# Substitutions in a nanobody against an HI0074 family protein

The target is a bacterial nucleotidyltransferase substrate binding protein of the HI0074 family: MQDIRWQQRFNNFTRVFQTLTEAVELAQTRELTKLEQQGLIQSFEFTHELAWNVLKDYLQYQGITDLTGSRDATRAAFKNGLIEQGEDWMKMIAARNKTSHTYNLNVATAVAEDILNRFYPAFASMATKFTELSEQQDIDP

The starting binder is a 113-residue nanobody: DVQLQASGGGSVQAGGSLRLSCVASQNLYNFNTVGWYRQVPGSQRERVALILVGIELYAGSVEGRFTISRDNAKNSIYLQMNNLKPEDSAVYYCRAKDDSSYWGQGTQVTVSS

Predicted complex (target, then binder):
């Protein structure tokens, strides 16, 4: 039985990341409807929420404390080599703020484009890194 | 209750090919990751290839030679192994993981010079 917090959070992240991946794959085959675009954005928001908490939980497990929010966790994760392209990760925070205030089709379309071209690849890179970290602790037949 | 049945191992000369199969007792959608690992006696089990959602990861020593795939309709995971080398000789285990890890029983691959 495994009770390490960041590993449990990462398992939950991968489940939500699967939903985002399906929406991204759909967008690669055809133009999304307005409803599907909103689903893509919401899936991104859930994925980002879990992702930065994985970063925070891992950093705390490594003894790095005083991480109070997504911005702090993101900067510390970049400094410690857990993520690359820190600019893209900071833009995720801005994107969530833009979509939470009012609906605007132009804003939603721009955010969806960033999800497909910038944020999704960043999540995939993090997922790869944390799979490797999880295996370093977890391979014991 | 998850069961994995690995097959397809055997003996082959260097440069040859083998295809490993692993059949799961449950829908592969239930798992966050599926993959193949190998172990030589006296060593730790090492990752060969895995699928995380839509991401394929390979050990550097097999990249370009091995291809992992899955067929959800058949609940099966495959490893196509081309241009085999004696260093690839090992017992190969399939794995499916959610909150827990489930391992197949292994299949022996032996590559002779």
């Amino acid at each position: 039985m495994q009770d390490i917090r960041w590993q449990q959070r990462f398992n939950n992240f991968t489940r939500v990341f699967q939903t985002l991946t399906e929406a991204v794959e759909l967008a690669q085959t055809r133009e999304l409807t307005k409803l599907e675009q909103q689903g893509l954005i919401q899936s991104f928001e859930f994925t980002h929420e879990l992702a930065w908490n994985v970063l925070k939980d891992y950093l705390q497990y490594q003894g790095i404390t005083d991480l109070t929010g997504s911005r702090d966790a993101t900067r510390a994760a970049f400094k410690n080599g857990l993520i690359e392209q820190g600019e893209d990760w900071m833009k995720m925070i801005a994107a969530r703020n833009k979509t939470s205030h009012t609906y605007n089709l132009n804003v939603a379309t721009a955010v969806a484009e960033d999800i497909l071209n910038r944020f999704y690849p960043a999540f995939a890179s993090m997922a790869t890194k944390f799979t490797e970290l999880s295996e370093q602790q977890d391979i014991d037949p | 209750d998850v069961q994995l049945q690995a097959s397809g191992g055997g003996s082959v000369q260097a440069g040859g090919s083998l295809r490993l199969s692993c059949v799961a007792s449950q829908n592969l959608y239930n798992f966050n990751t599926v993959g193949w690992y190998r172990q030589v006696p006296g060593s730790q089990r090492e990752r060969v290839a895995l699928i995380l959602v839509g991401i394929e990861l390979y050990a550097g020593s097999v990249e370009g030679r091995f291809t992992i795939s899955r067929d959800n309709a058949k609940n099966s995971i495959y490893l196509q192994m081309n241009n085999l080398k004696p260093e690839d000789s090992a017992v190969y285990y399939c794995r499916a993981k959610d909150d827990s890890s489930y391992w197949g029983q292994g299949t022996q691959v032996t590559v002779s010079s």

Numbering runs sequentially along each chain rather than by an antibody convention. Nothing here is measured: all structures and binding outcomes are computed.

The site is mostly helical. The nanobody's CDR2 loop covers a patch including target F17, T21, A124 and A127, while CDR1 meets target T14 and Q18. In CDR3, R95 pairs with target E135 and D138, and D99 with target R15.

## Step 1: K97→I

Problem: Predict the direction in which K97→I shifts affinity for the target.

Solution: Downward; predicted affinity drops. K97, in CDR3, lightly brushes target N11, S134 and D138. Losing its positive charge near an aspartate may be the cost, but the variant cannot be placed reliably. Lysine stays.

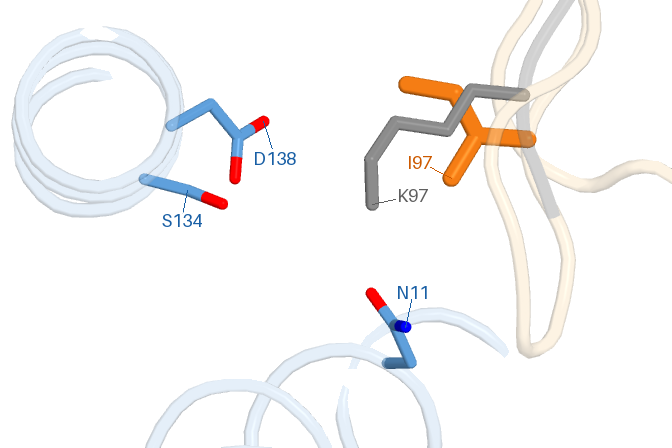
K97→I beside target N11, S134 and D138, with the old side chain gray, the new one orange and target residues blue. Each close-up shows one of several predicted models, with close polar atoms joined by dashes; only those that persist from model to model count as bonds in the text.

## Step 2: S101→D

Problem: Is S101→D an upgrade over the starting design?

Solution: No, it is a large predicted downgrade. S101, in CDR3, grazes target D138, which another aspartate might repel. The variant's geometry is too uncertain to confirm this, and the substitution is dropped.

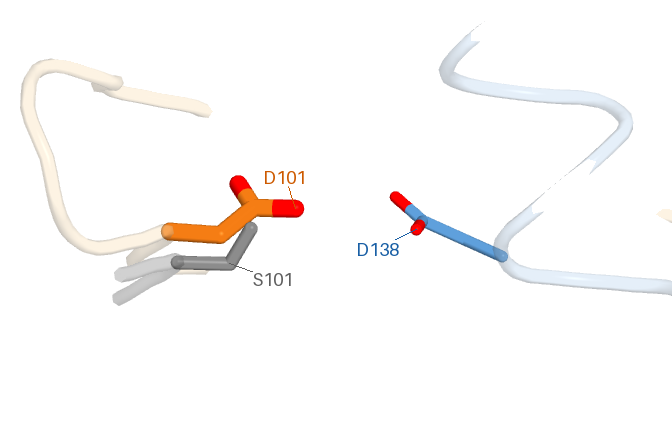
S101→D beside target D138.

## Step 3: Y29→R + S101→I

Problem: Is binding preserved in the Y29→R + S101→I variant?

Solution: Predicted binding is preserved and improved. In CDR1, position 29 trades packing against target Q18 for a salt bridge with E22. I101 rests against target D138, which serine only grazed. Binder K97 gains a hydrogen bond to target S134, while binder N32 loses its bond to T14. Neither substitution can be credited alone, and both carry forward.

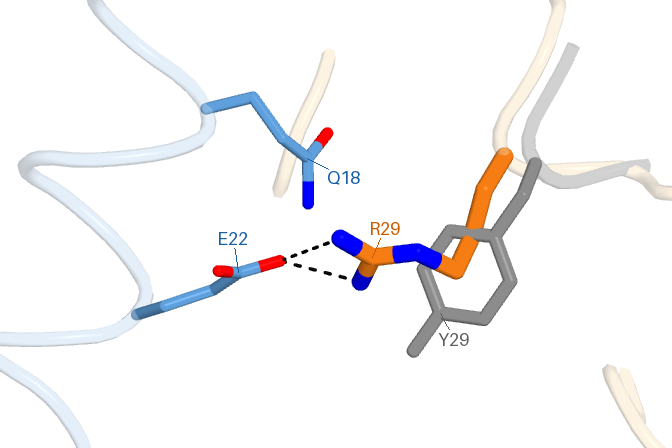
Y29→R with target Q18 and E22.

## Step 4: L52→I + D99→T

Problem: Does L52→I + D99→T reduce binding?

Solution: Yes, computed binding falls sharply. L52, in CDR2, lies against target A127, while D99 bonds to target N11 and R15. Threonine cannot keep the R15 salt bridge, but without a dependable model of the complex, either change could be responsible. Both are discarded.

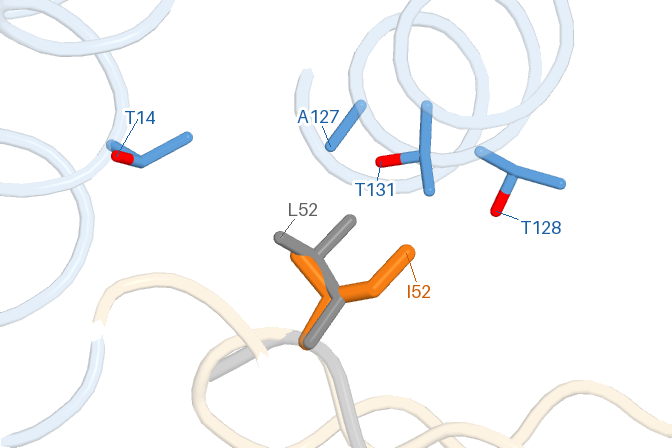
L52→I with target T14, A127, T128 and T131.

## Step 5: L52→Y

Problem: Which way does L52→Y move affinity?

Solution: Upward; affinity is expected to rise. Tyrosine keeps the contact with target A127, extends to F10, T14 and F17, and hydrogen-bonds to T14. Its ring probably fills a partly aromatic hollow better than leucine. Although binder D99 loses its hydrogen bond to target N11, this becomes the best design so far.

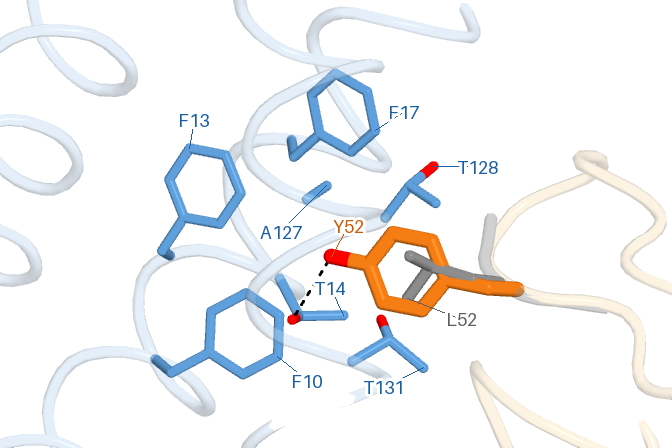
L52→Y among target F10, T14, F17 and A127.

## Step 6: G54→A

Problem: Does G54→A improve on the best design so far?

Solution: Yes, it is a predicted upgrade. G54, in CDR2, has no lasting contact, whereas alanine just reaches target T21 and E25. Binder N32 and D99 gain hydrogen bonds to target N11. Being less flexible than glycine, alanine may steady the loop. It is kept.

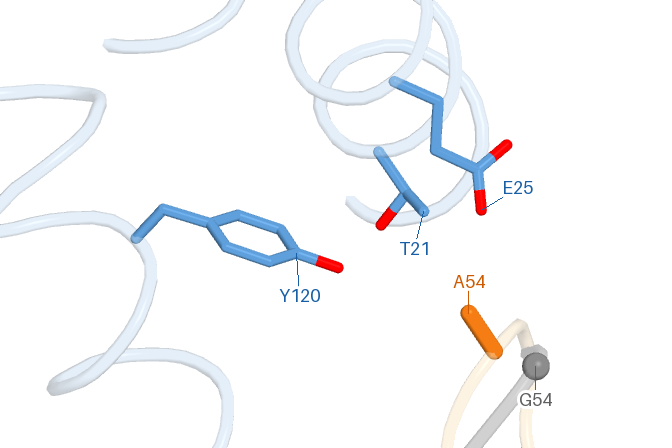
G54→A near target T21, E25 and Y120.

## Step 7: I55→Q + R95→W

Problem: Does binding hold up with I55→Q + R95→W?

Solution: No, modelled binding is greatly reduced. In CDR2, Q55 retains isoleucine's packing against target A124 and adds hydrogen bonds to that residue's backbone and to T128. W95, however, gives up the salt bridges to target E135 and D138 and finds no stable partner. That loss is a plausible cause, though other contacts shift too. Neither substitution is kept.

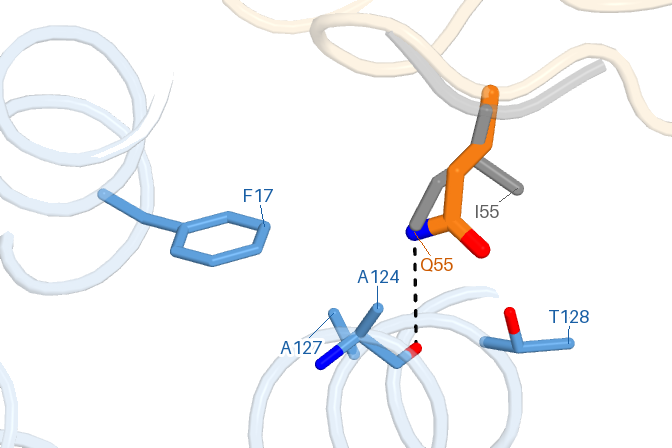
I55→Q with target F17, A124, A127 and T128.

## Step 8: D98→E

Problem: Does D98→E weaken binding?

Solution: No, predicted binding holds about level. Either acid at this CDR3 position only skims target N11. Elsewhere, binder I55 gains contact with target F17, while N32 loses its bond to target N11 and R95 its bridge to target E135. With no clear benefit, D98 stays.

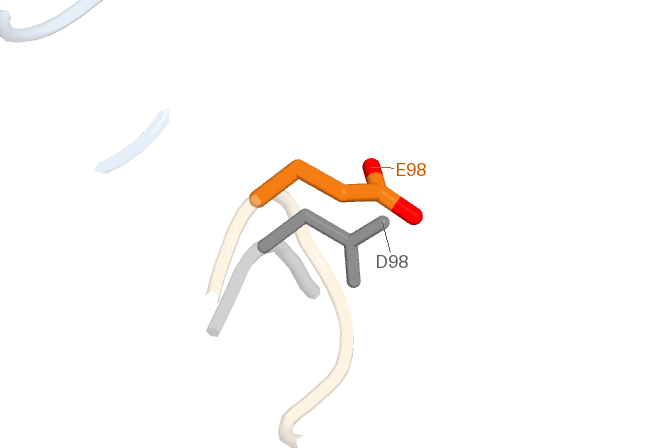
D98→E, with no target residue close enough to draw.

## Step 9: V53→T + A54→M

Problem: Predict how V53→T + A54→M shifts affinity.

Solution: Downward; computed affinity drops steeply. V53 nestles against target F17, Q18 and T21, and A54 sits at the edge of target T21 and E25. Threonine's polarity or methionine's bulk could disturb this fit, but no trustworthy arrangement emerges to distinguish them. The pair is dropped.

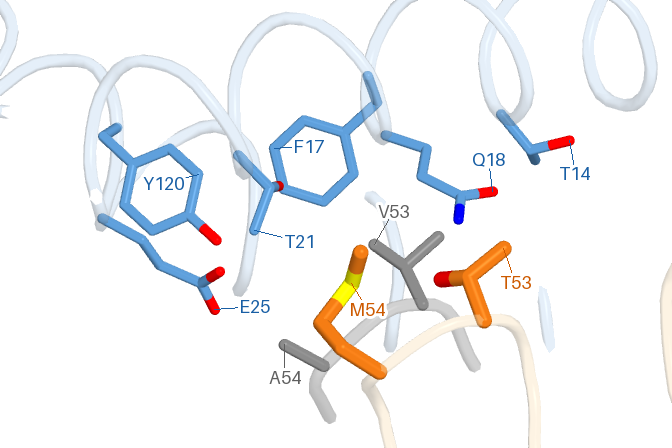
V53→T + A54→M near target F17, Q18, T21 and E25.

## Step 10: Y52→D

Problem: Is Y52→D an upgrade for binding?

Solution: No, it is a severe predicted downgrade. Aspartate hydrogen-bonds to target T131 but abandons tyrosine's contacts with F10, T14, F17 and A127. A short, charged side chain seems poorly suited to this largely nonpolar patch, and Y52 remains.

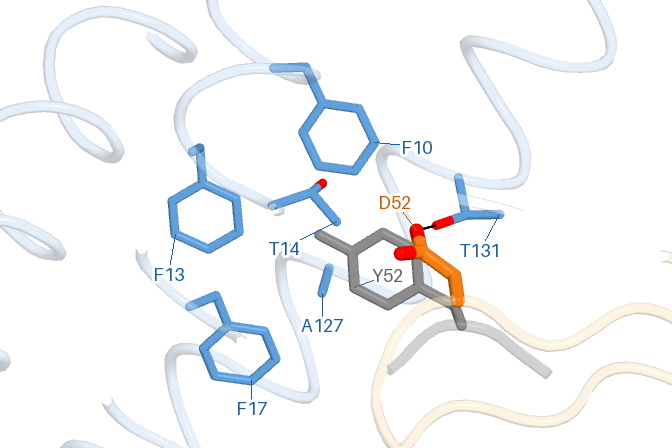
Y52→D among target F10, T14, F17, A127 and T131.

## Step 11: L50→H

Problem: Is binding preserved with L50→H?

Solution: No, it is predicted to decrease. L50, in CDR2, leans on target T131, which histidine hardly contacts. The flat, more polar ring may fit less comfortably here. Leucine is retained.

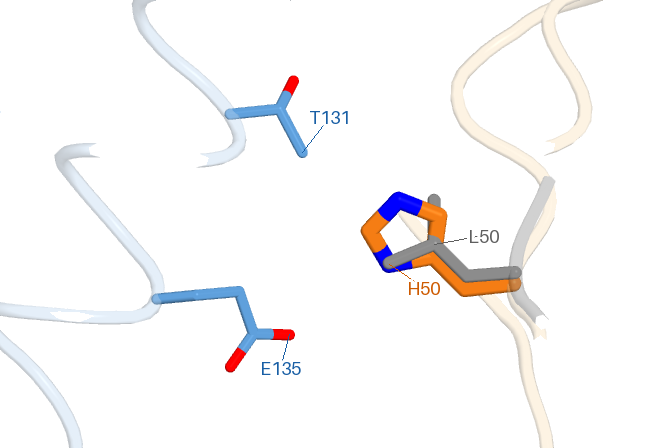
L50→H beside target T131 and E135.

## Step 12: I55→V

Problem: Does I55→V reduce binding?

Solution: Yes, and the predicted loss is large. Valine, a carbon shorter, loses the packing against target A124 and merely brushes T128. Binder I101 gains contact with target M1, but this apparently cannot offset the shorter reach. I55 stays.

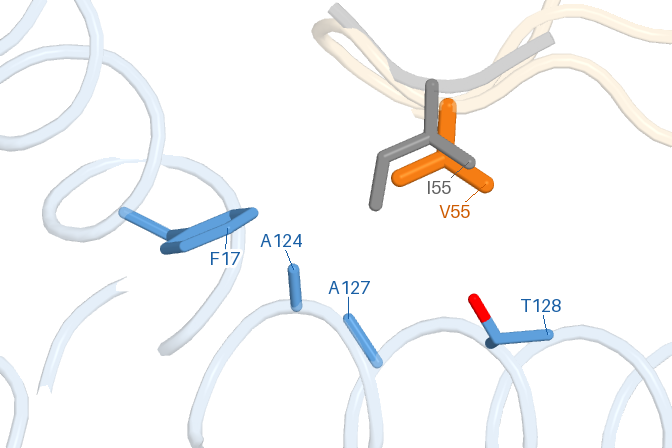
I55→V with target F17, A124, A127 and T128.

## Step 13: I55→P

Problem: In which direction does I55→P shift affinity?

Solution: Downward; modelled affinity falls heavily. Proline restricts the backbone and may distort the loop where isoleucine meets target A124, although the variant's placement is too uncertain to show this. It is set aside.

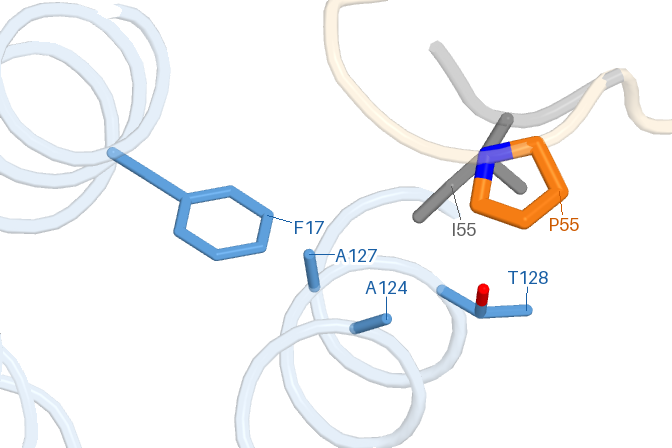
I55→P with target F17, A124, A127 and T128.

## Step 14: N32→L

Problem: Is N32→L an upgrade over the best design so far?

Solution: Yes, it is a computed upgrade. N32, in CDR1, hydrogen-bonds to target N11 and rests against T14, whereas leucine lies across N11, T14 and R15. Polar residues have carbon surfaces too, and covering them appears to outweigh the lost bond. Binder L50 loses its packing against target T131, but L32 carries forward.

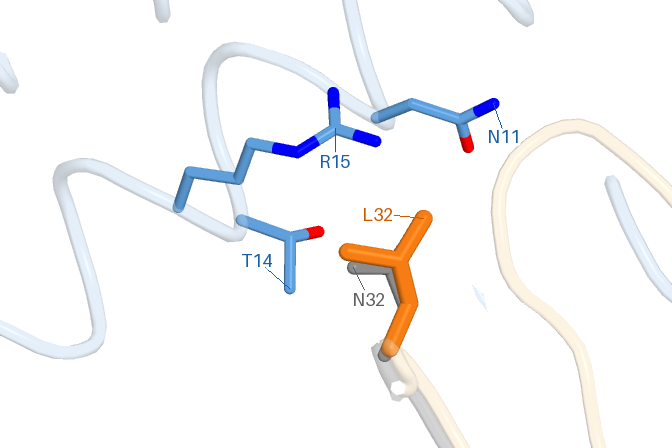
N32→L beside target N11, T14 and R15.

## Step 15: Y52→L + R95→H

Problem: Does the Y52→L + R95→H variant maintain binding?

Solution: No, predicted binding is reduced. L52 retains only the contact with target A127, and H95 loses the bridges to target E135 and D138. Framework R47 picks up target E135, and binder L57 meets target T128. Step 5 suggests that losing tyrosine contributes, while histidine's share is unknown. Both are rejected.

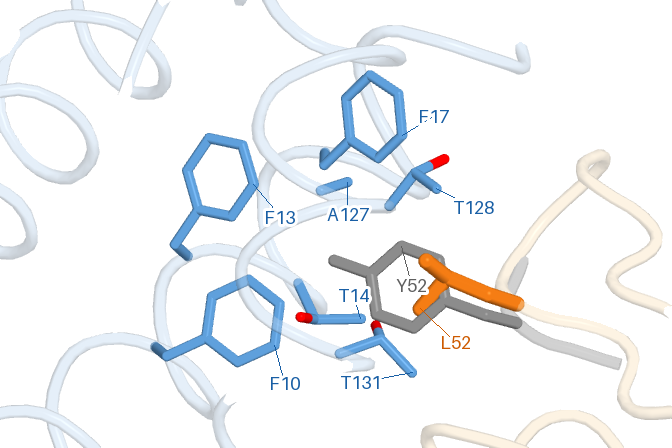
Y52→L among target F10, T14, F17 and A127.

## Step 16: Y52→Q + D98→E

Problem: Does Y52→Q + D98→E lower binding?

Solution: Yes, binding is expected to fall greatly. Q52 keeps a hydrogen bond to target T14 and lies against T14 and T131, but loses F10, F17 and A127. E98 gains a salt bridge to target R15, while binder L32 and D99 lose contacts with target N11. Since D98→E alone is roughly neutral in step 8, the missing ring is the likelier cause. Neither is adopted.

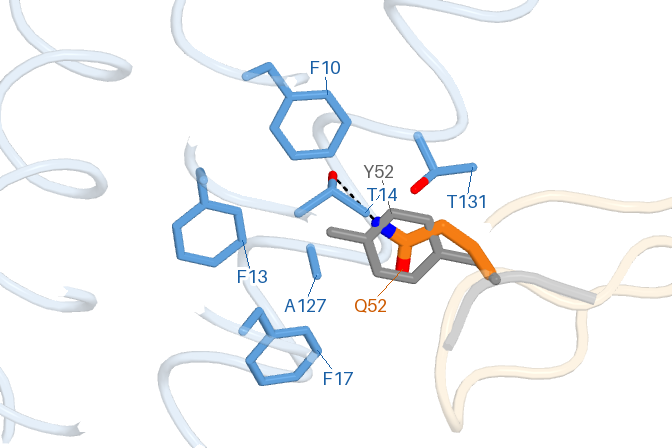
Y52→Q among target F10, T14, F17, A127 and T131.

## The resulting design

The best design overall carries Y29→R + N32→L + L52→Y + G54→A + S101→I. It is predicted to bind far better than the start, with a confidently modelled interface.

Its sequence is: DVQLQASGGGSVQAGGSLRLSCVASQNLRNFLTVGWYRQVPGSQRERVALIYVAIELYAGSVEGRFTISRDNAKNSIYLQMNNLKPEDSAVYYCRAKDDSIYWGQGTQVTVSS

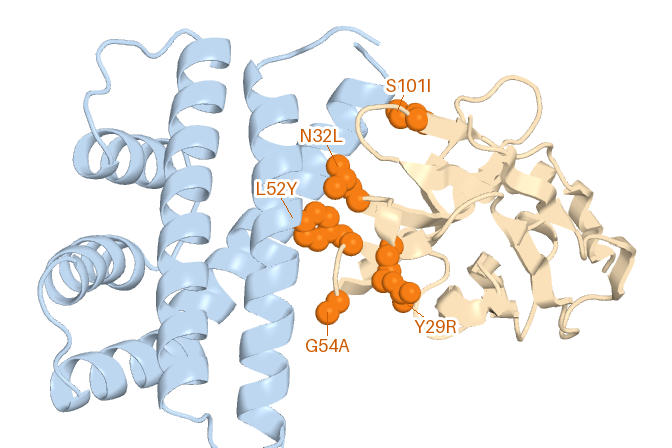
The final complex, with the target pale blue, the binder pale orange and side chains that differ from the start as orange spheres.

## What this target wants from a binder

The predictions favor a nonpolar core built on CDR2. Binder position 52 does best with tyrosine, whose ring meets target F10, F17 and A127 and whose hydroxyl can bond to T14. Beside it, V53 covers target F17, Q18 and T21, I55 reaches target A124, and alanine is preferred to glycine at 54. In CDR1, leucine at 32 suits the surface of target N11, T14 and R15.

Around this core, the favored design matches charges: binder R95 with target E135 and D138, K97 with target D138, R47 with target E132, and D99 with target R15. Binder Y37 hydrogen-bonds to target E135, and I101 lies against target M1 and D138. Binder R29 is less certain, since it is never tested alone and its salt bridge is not among the final contacts.

The predictions argue against replacing the ring at binder position 52, putting valine or proline at 55, or placing histidine at 50. They also disfavor making CDR3 less positive near target D138. New polar contacts are no guarantee of improvement, particularly when they come at the cost of packing.